# Side-chain replacements in a minibinder against a TonB C-terminal domain

The binder covers a largely hydrophobic surface of helices and adjoining strands, edged by charged residues, on a TonB C-terminal domain-containing protein from Sphingomonas. All structures and outcomes here are computational predictions, unchecked by experiment.

Target sequence: MTLLTLLTLVQAMPLVPTPVPAAPPIARSPIDWAALPPLPYRRTPQPTTSMVNFVVTELRRNECPRPMPVMGRTQLQVDVAVLIGEDDLVRATIPRAIGCPTVEQYGAGLVVSFARGNLMPHFVKGGSWYRASLRFDWTE

Starting minibinder, 67 residues: SAADEMYEKTKALVEELRKSNPEVADKLQKYLDRAKEIDWKEVMGENGEDQRYAFLKALYLHIRYLD

Here is the predicted structure of the unmutated complex.
């Protein structure tokens, strides 16, 4: 009976695959970025013009590698691995290295801000890791 | 303020890390210094203090995870 009940609960899980992989290991270990599910925002945030301008200024200030413009437009993606605890609070952030530590850390801060009070409910014992992706888009 | 408290907590983590890994701590100190230079009101408007807190909290959580 207990085993059949567990199988029934598994079958009742959403048809949408929501694999919440085990927490990535220590930050110095490789993160499988493609395997992380996207952070489930209630309302998908968009960076403001001021945030984009700050990123552009920081890239220049720090002489960071910049994406090659395509048709005069430049797009930068900043990925952040985010551990969300059982209480829906952010418990860890690990920004993806892109050669610009200040912009990487700024992106992690934006994710903390954007996630506050803005996540779909989730209930994973021990917490779960997600990928939050920020896209900054500007014209040169 | 909550952002000032988060700054002090993060600074304390950096100083603790400096005992065992001074090179990493020096790099992390630059993020703390940058957080003080950013004009958070200009970047985020009236939400500037919340964003300063978020930046510092993200840094704090990042450093804690490195341990």
């Amino acid at each position: 009976m207990t085993l059949l009940t567990l199988l029934t609960l598994v079958q009742a899980m959403p048809l949408v695959p929501t694999p919440v992989p085990a927490a990535p290991p220590i930050a110095r270990s490789p993160i499988d970025w493609a395997a992380l599910p996207p952070l489930p925002y209630r309302r998908t945030p968009q960076p403001t013009t001021s945030m984009v301008n700050f990123v552009v200024t920081e890239l220049r200030r720090n002489e960071c590698p910049r994406p090659m413009p395509v048709m005069g437009r430049t797009q930068l993606q900043v990925d952040v691995a985010v551990l969300i605890g059982e209480d829906d609070l952010v418990r860890a952030t690990i920004p993806r290295a892109i050669g610009c530590p200040t912009v990487e850390q700024y992106g992690a801060g934006l994710v903390v801000s954007f996630a506050r009070g803005n996540l779909m409910p989730h209930f994973v014992k021990g917490g779960s890791w997600y990928r939050a992706s920020l896209r900054f888009d500007w014209t040169e | 303020s909550a952002a000032d408290e988060m700054y002090e907590k993060t600074k304390a983590l950096v100083e603790e890390l400096r005992k065992s890994n001074p090179e990493v701590a020096d790099k992390l100190q630059k993020y703390l210094d940058r957080a003080k230079e950013i004009d958070w009101k200009e970047v985020m408007g009236e939400n500037g203090e919340d964003q300063r807190y978020a930046f510092l909290k993200a840094l704090y959580l990042h450093i804690r995870y490195l341990d």

Each step makes replacements in the best design so far, called the parent, and is compared with it.

## 1. Gln51Asn/Ala58Val

In binder helix 3, Gln51 hydrogen-bonds to target Ser113, while Ala58 rests against target Ala108 and shares a backbone hydrogen bond with Thr93. The predicted effect of the pair is much weaker binding. The variant cannot be placed reliably on the target. Asparagine may fall short, or branched valine may crowd a close contact; the two effects are not separated.

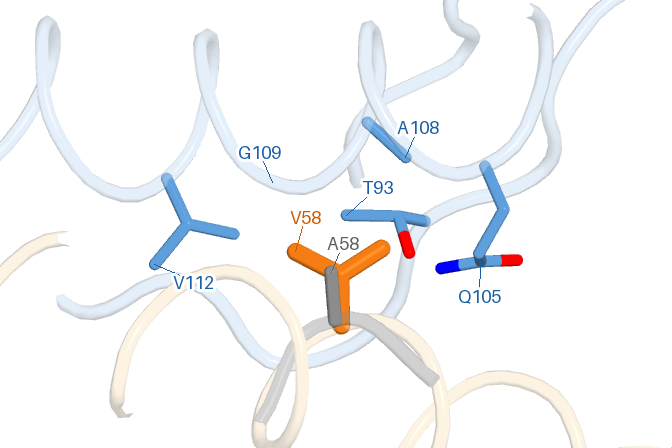
Ala58Val on the parent's pose, with the old side chain gray, the new one orange, and target residues including Thr93 and Ala108 blue. Throughout, dashed lines are the polar contacts of just the one model drawn; the description keeps to bonds found in a majority of the models.

## 2. Leu61Phe

Leu61, in binder helix 3, lies against target Val90, Arg91 and Ala92. The predicted effect of phenylalanine on binding is strongly negative. No dependable complex emerges, suggesting that a rigid ring fits this strand surface less well than leucine.

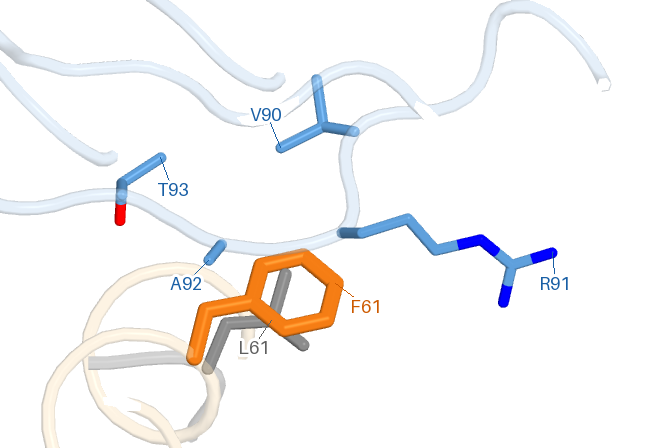
Leu61Phe beside target Val90, Arg91, Ala92 and Thr93.

## 3. Arg34Glu/Trp40Ile

Arg34, in binder helix 2, forms a salt bridge with target Glu58 and lies against the like-charged Arg61. Trp40, in the following binder loop, grazes target Tyr106. Computed affinity drops sharply, and the binding geometry becomes uncertain. Glutamate could repel target Glu58, although losing the tryptophan ring may also matter.

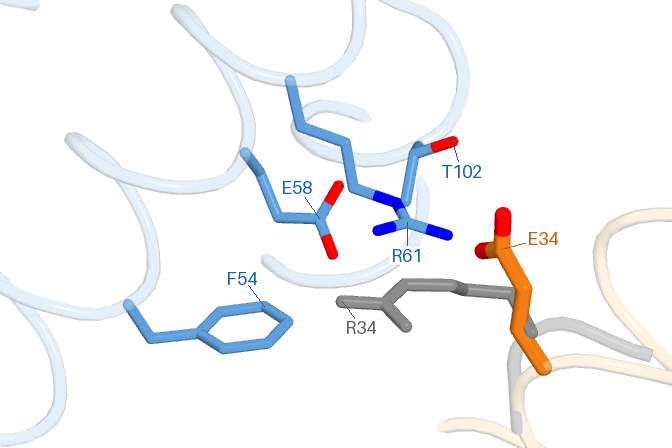
Arg34Glu on the parent's pose, with target Phe54, Glu58, Arg61 and Thr102.

## 4. Ile38Ala

Binder loop residue Ile38 leans on target Phe54. Alanine gives a worse predicted binder. It scarcely reaches the ring, so reduced hydrophobic contact is the probable cause. Binder Trp40 now meets Phe54 and binder Tyr65 meets target Leu83, but contacts with target Ser113 and Pro95 are lost.

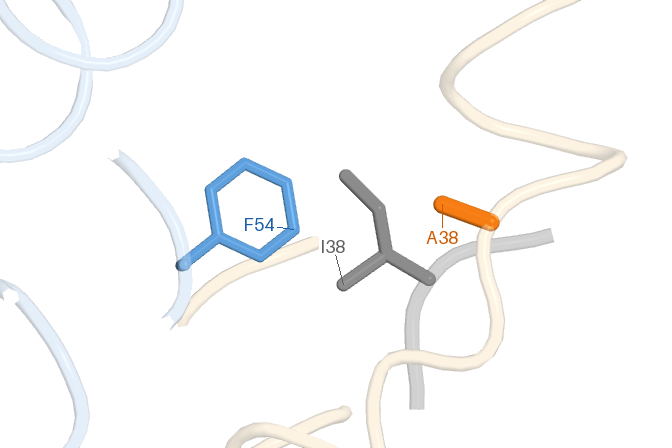
Ile38Ala beside target Phe54.

## 5. Phe55Ile

Phe55, in binder helix 3, sits against target Gln105 and Tyr106. If tested, Phe55Ile is expected to come out behind the parent. Isoleucine keeps target Tyr106 but trades Gln105 for Gly109, and binder Tyr65 gains a hydrogen bond to the backbone of target Ala27. The broad ring probably covers this helix face better.

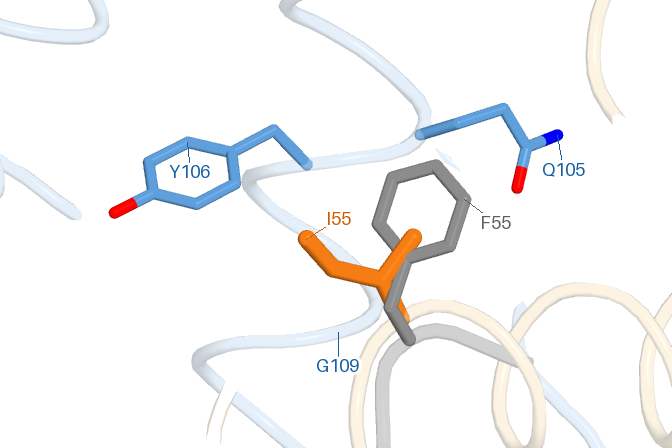
Phe55Ile with target Gln105, Tyr106 and Gly109.

## 6. Arg34Lys

This replacement keeps the positive charge of binder Arg34, the partner of target Glu58 and neighbor of Arg61. The modelled effect is that binding becomes far weaker. Lysine loses both contacts and lies against target Thr102. Charge alone therefore seems insufficient: arginine's longer reach and flat guanidinium group may be what engages both residues.

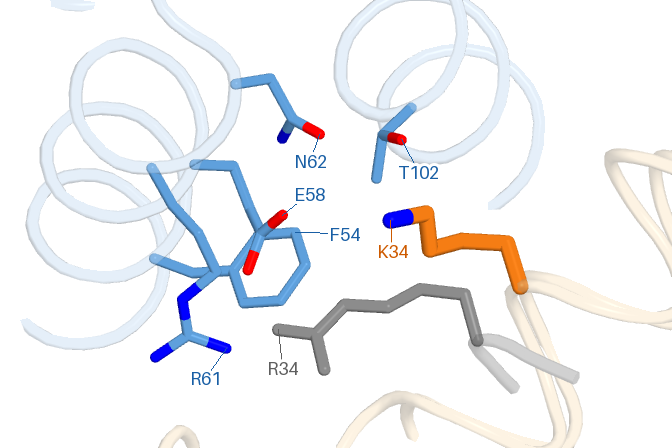
Arg34Lys among target Phe54, Glu58, Arg61, Asn62 and Thr102.

## 7. Ile38Thr

Threonine retains the branching of binder Ile38, which contacts target Phe54, but is smaller and polar. The computed effect on binding is strongly negative, with no well-defined placement. Together with the alanine variant, this suggests that lost bulk is costly and a hydroxyl beside the ring costlier still.

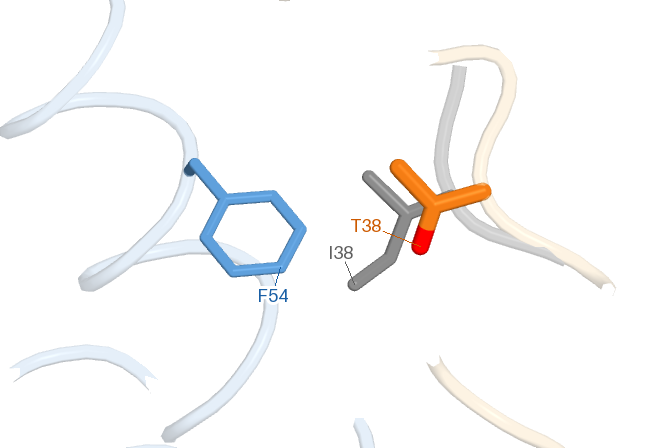
Ile38Thr on the parent's pose, beside target Phe54.

## 8. Tyr31Trp

Tyr31, in binder helix 2, rests on target Pro101. With tryptophan, predicted affinity falls steeply. The complex is too uncertain for contacts to be assigned; the wider, rigid double ring may not fit beside the proline.

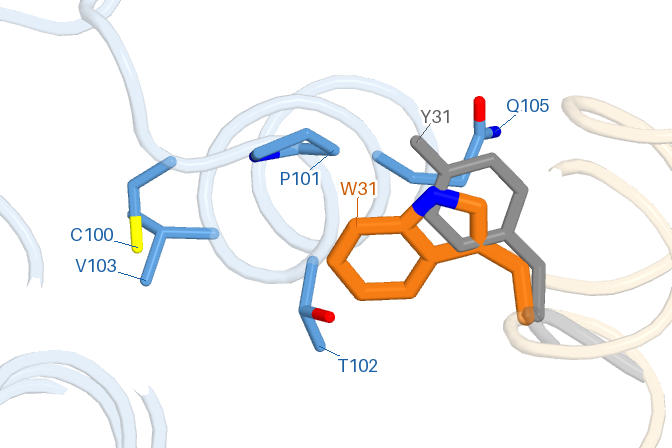
Tyr31Trp on the parent's pose, near target Pro101, Thr102 and Gln105.

## 9. Tyr31Arg

The same binder tyrosine, on target Pro101, becomes a long, flexible, positive residue. The result is a far better predicted binder, which becomes the parent. Arg31 keeps Pro101, forms a salt bridge with target Glu104, and both touches and hydrogen-bonds to target Gln105. These additions appear to outweigh lost contacts between binder Met44, Gln51 and Tyr65 and target Met51, Ser113 and Ile26, respectively. Arginine plausibly suits the site because it combines a slender nonpolar stem with a charged tip, which neither aromatic residue offers.

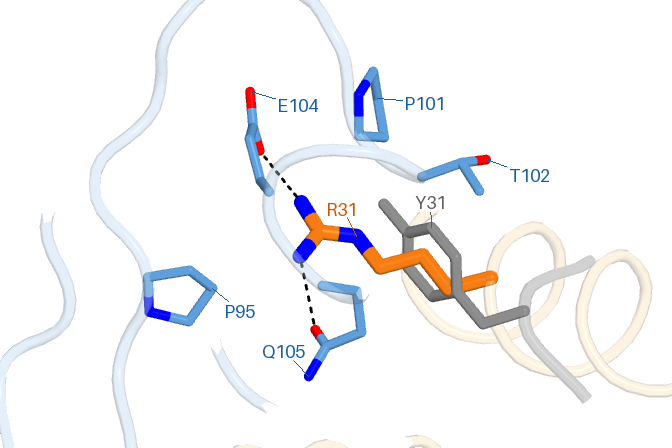
Tyr31Arg with target Pro101, Glu104 and Gln105.

## 10. Ala58Tyr

Binder Ala58 lies against target Ala108, with a backbone hydrogen bond to Thr93. In a test, the tyrosine variant would be expected to finish far behind the parent. It finds no convincing position, probably because a large ring holds helix 3 away from the target.

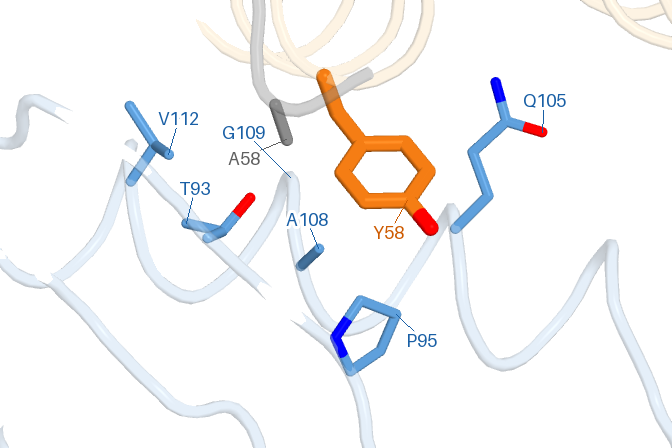
Ala58Tyr amid target Thr93, Gln105, Ala108 and Val112.

## 11. Arg31Lys/Ala54Lys

Binder Arg31 engages target Pro101, Glu104 and Gln105, and Ala54 in binder helix 3 sits over target Gly109. The two lysines are predicted to give much weaker binding, and the interface is left unresolved. Lys31 may not reproduce arginine's hydrogen bonding, and Lys54 may lack room over the glycine; either could be responsible.

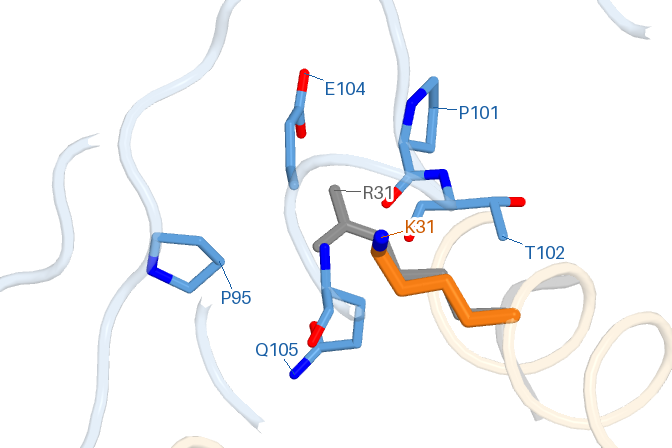
Arg31Lys on the parent's pose, with target Pro101, Glu104 and Gln105.

## 12. Trp40Asn/Leu59His

In this parent, binder Trp40 lies against target Tyr106, and Leu59 in binder helix 3 against target Gln105. The computed effect of the pair is strongly negative. No reliable arrangement is found. Both replacements make a hydrophobic contact residue more polar, which could loosen the interface at either site.

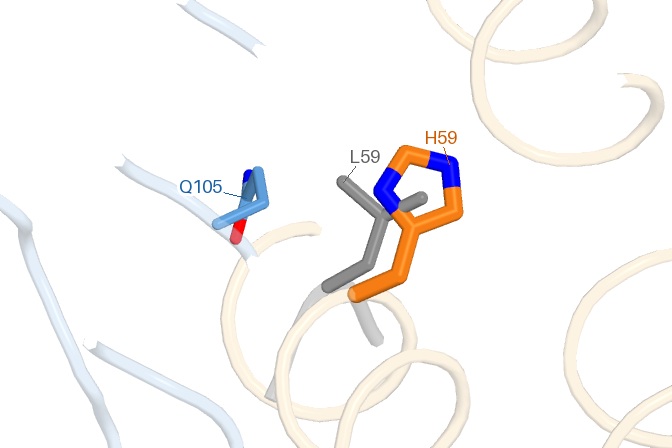
Leu59His beside target Gln105.

## 13. Lys30Ser

Lys30, in binder helix 2, has no lasting contact with the target. Predicted affinity stays about level, and the parent is retained. Serine makes no persistent contact either, so this position seems to contribute little despite adjoining binder Arg31.

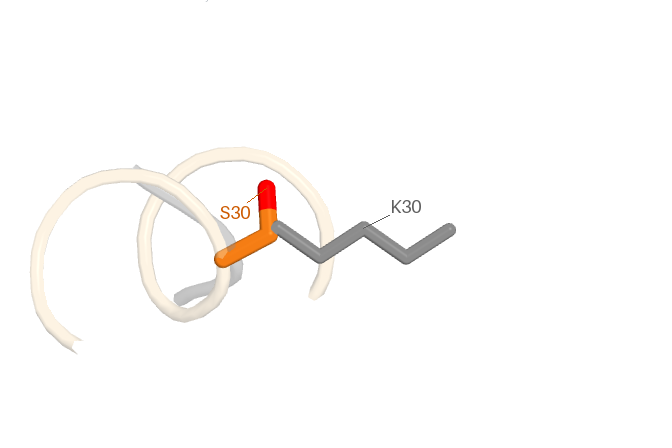
Lys30Ser, with no target residue near enough to be drawn.

## 14. Trp40Asn/Met44Ile

Both binder loop residues touch target Tyr106, and Met44 also meets target Phe54. The pair yields a far worse binder in prediction. Asn40 has no stable partner, and Ile44 shifts to target Met51. Binder Glu42, Asn47 and Glu49 pick up target Ser50, Arg116 and Ser113, respectively, but binder Arg31 loses its salt bridge and Leu61 leaves target Arg91 and Ala92. A rearranged loop may thus disturb distant contacts. Trp40Asn also features in step 12, but neither step isolates it.

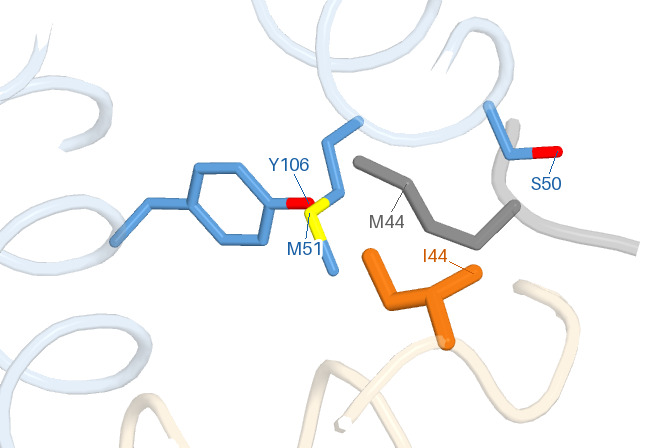
Met44Ile, with the parent laid onto the new pose, near target Ser50, Met51 and Tyr106.

## 15. Ser20Val/Phe55Ile

Ser20, in binder helix 1, has no regular target partner, whereas binder Phe55 contacts target Gln105 and Tyr106. If tested, this variant is predicted to trail the parent by a wide margin. Val20 stays out of the interface, and Ile55 retains only Tyr106. Binder Trp40 gains target Phe54, but the salt bridge from binder Glu37 to target Arg61 disappears. Step 5 implicates Phe55Ile, although Ser20Val or the different parent may deepen the loss.

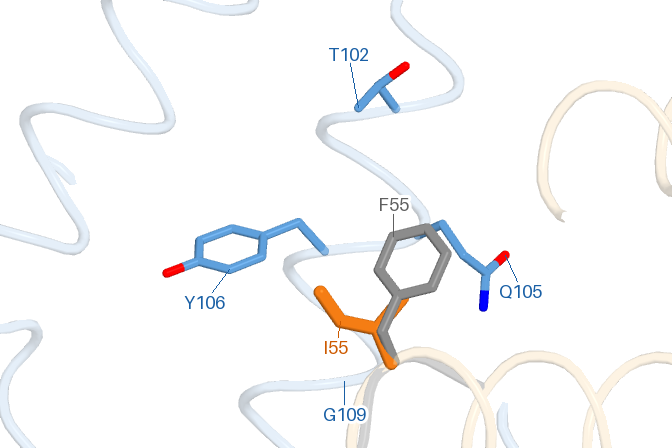
Phe55Ile with target Thr102, Gln105, Tyr106 and Gly109.

## 16. Leu13Ala/Met44Asp

Leu13, in binder helix 1, makes no sustained target contact, while binder Met44 lies on target Phe54 and Tyr106. The predicted effect is stronger binding, and both replacements are kept. Asp44 hydrogen-bonds to target Ser50, and Ala13 remains outside the interface. Binder Gln51 now lies against target Tyr106, while binder Leu61 and His62 release target Ala92 and Pro95, respectively. The new hydrogen bond may steady the loop, but an indirect contribution from Leu13Ala cannot be excluded.

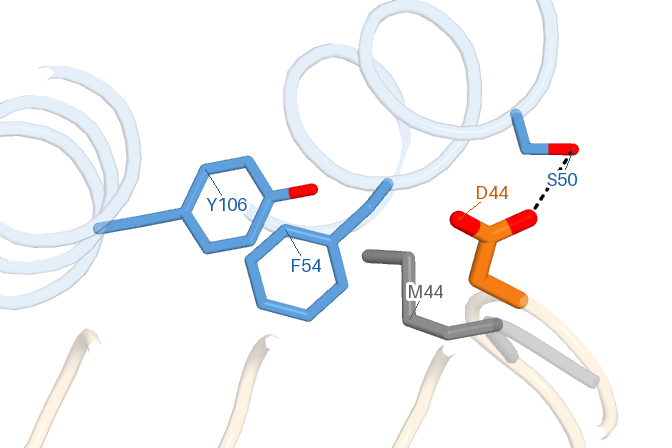
Met44Asp with target Ser50, Phe54 and Tyr106.

## Final design and target preferences

The best design carries Leu13Ala/Tyr31Arg/Met44Asp. Its interface is modelled with confidence, and it is predicted to bind far better than the start.

Final sequence: SAADEMYEKTKAAVEELRKSNPEVADKLQKRLDRAKEIDWKEVDGENGEDQRYAFLKALYLHIRYLD

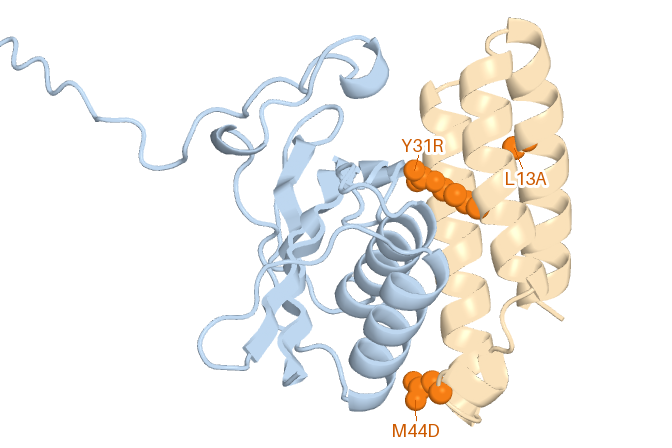
The final complex, with the target pale blue, the binder pale orange, and side chains that differ from the start as orange spheres.

The predictions favor arginine at binder positions 31 and 34, facing target Glu104 and Glu58, with binder Glu37 pairing with target Arg61. In the binder loop, they favor hydrophobic bulk at 38, which joins Val43 against target Phe54. Tryptophan at binder position 40, aspartate at 44, alanine at 54 and leucine at 59 are supported only by paired replacements. Along binder helix 3, the preference is for phenylalanine at 55, a small residue at 58 and leucine at 61, while the unvaried Tyr65 covers target Ile94 and Trp129.

The binder changes that the predictions disfavor are tryptophan at 31, lysine at 34, small or polar residues at 38, isoleucine at 55, and aromatic bulk at 58 or 61, where helix 3 appears to need a close fit.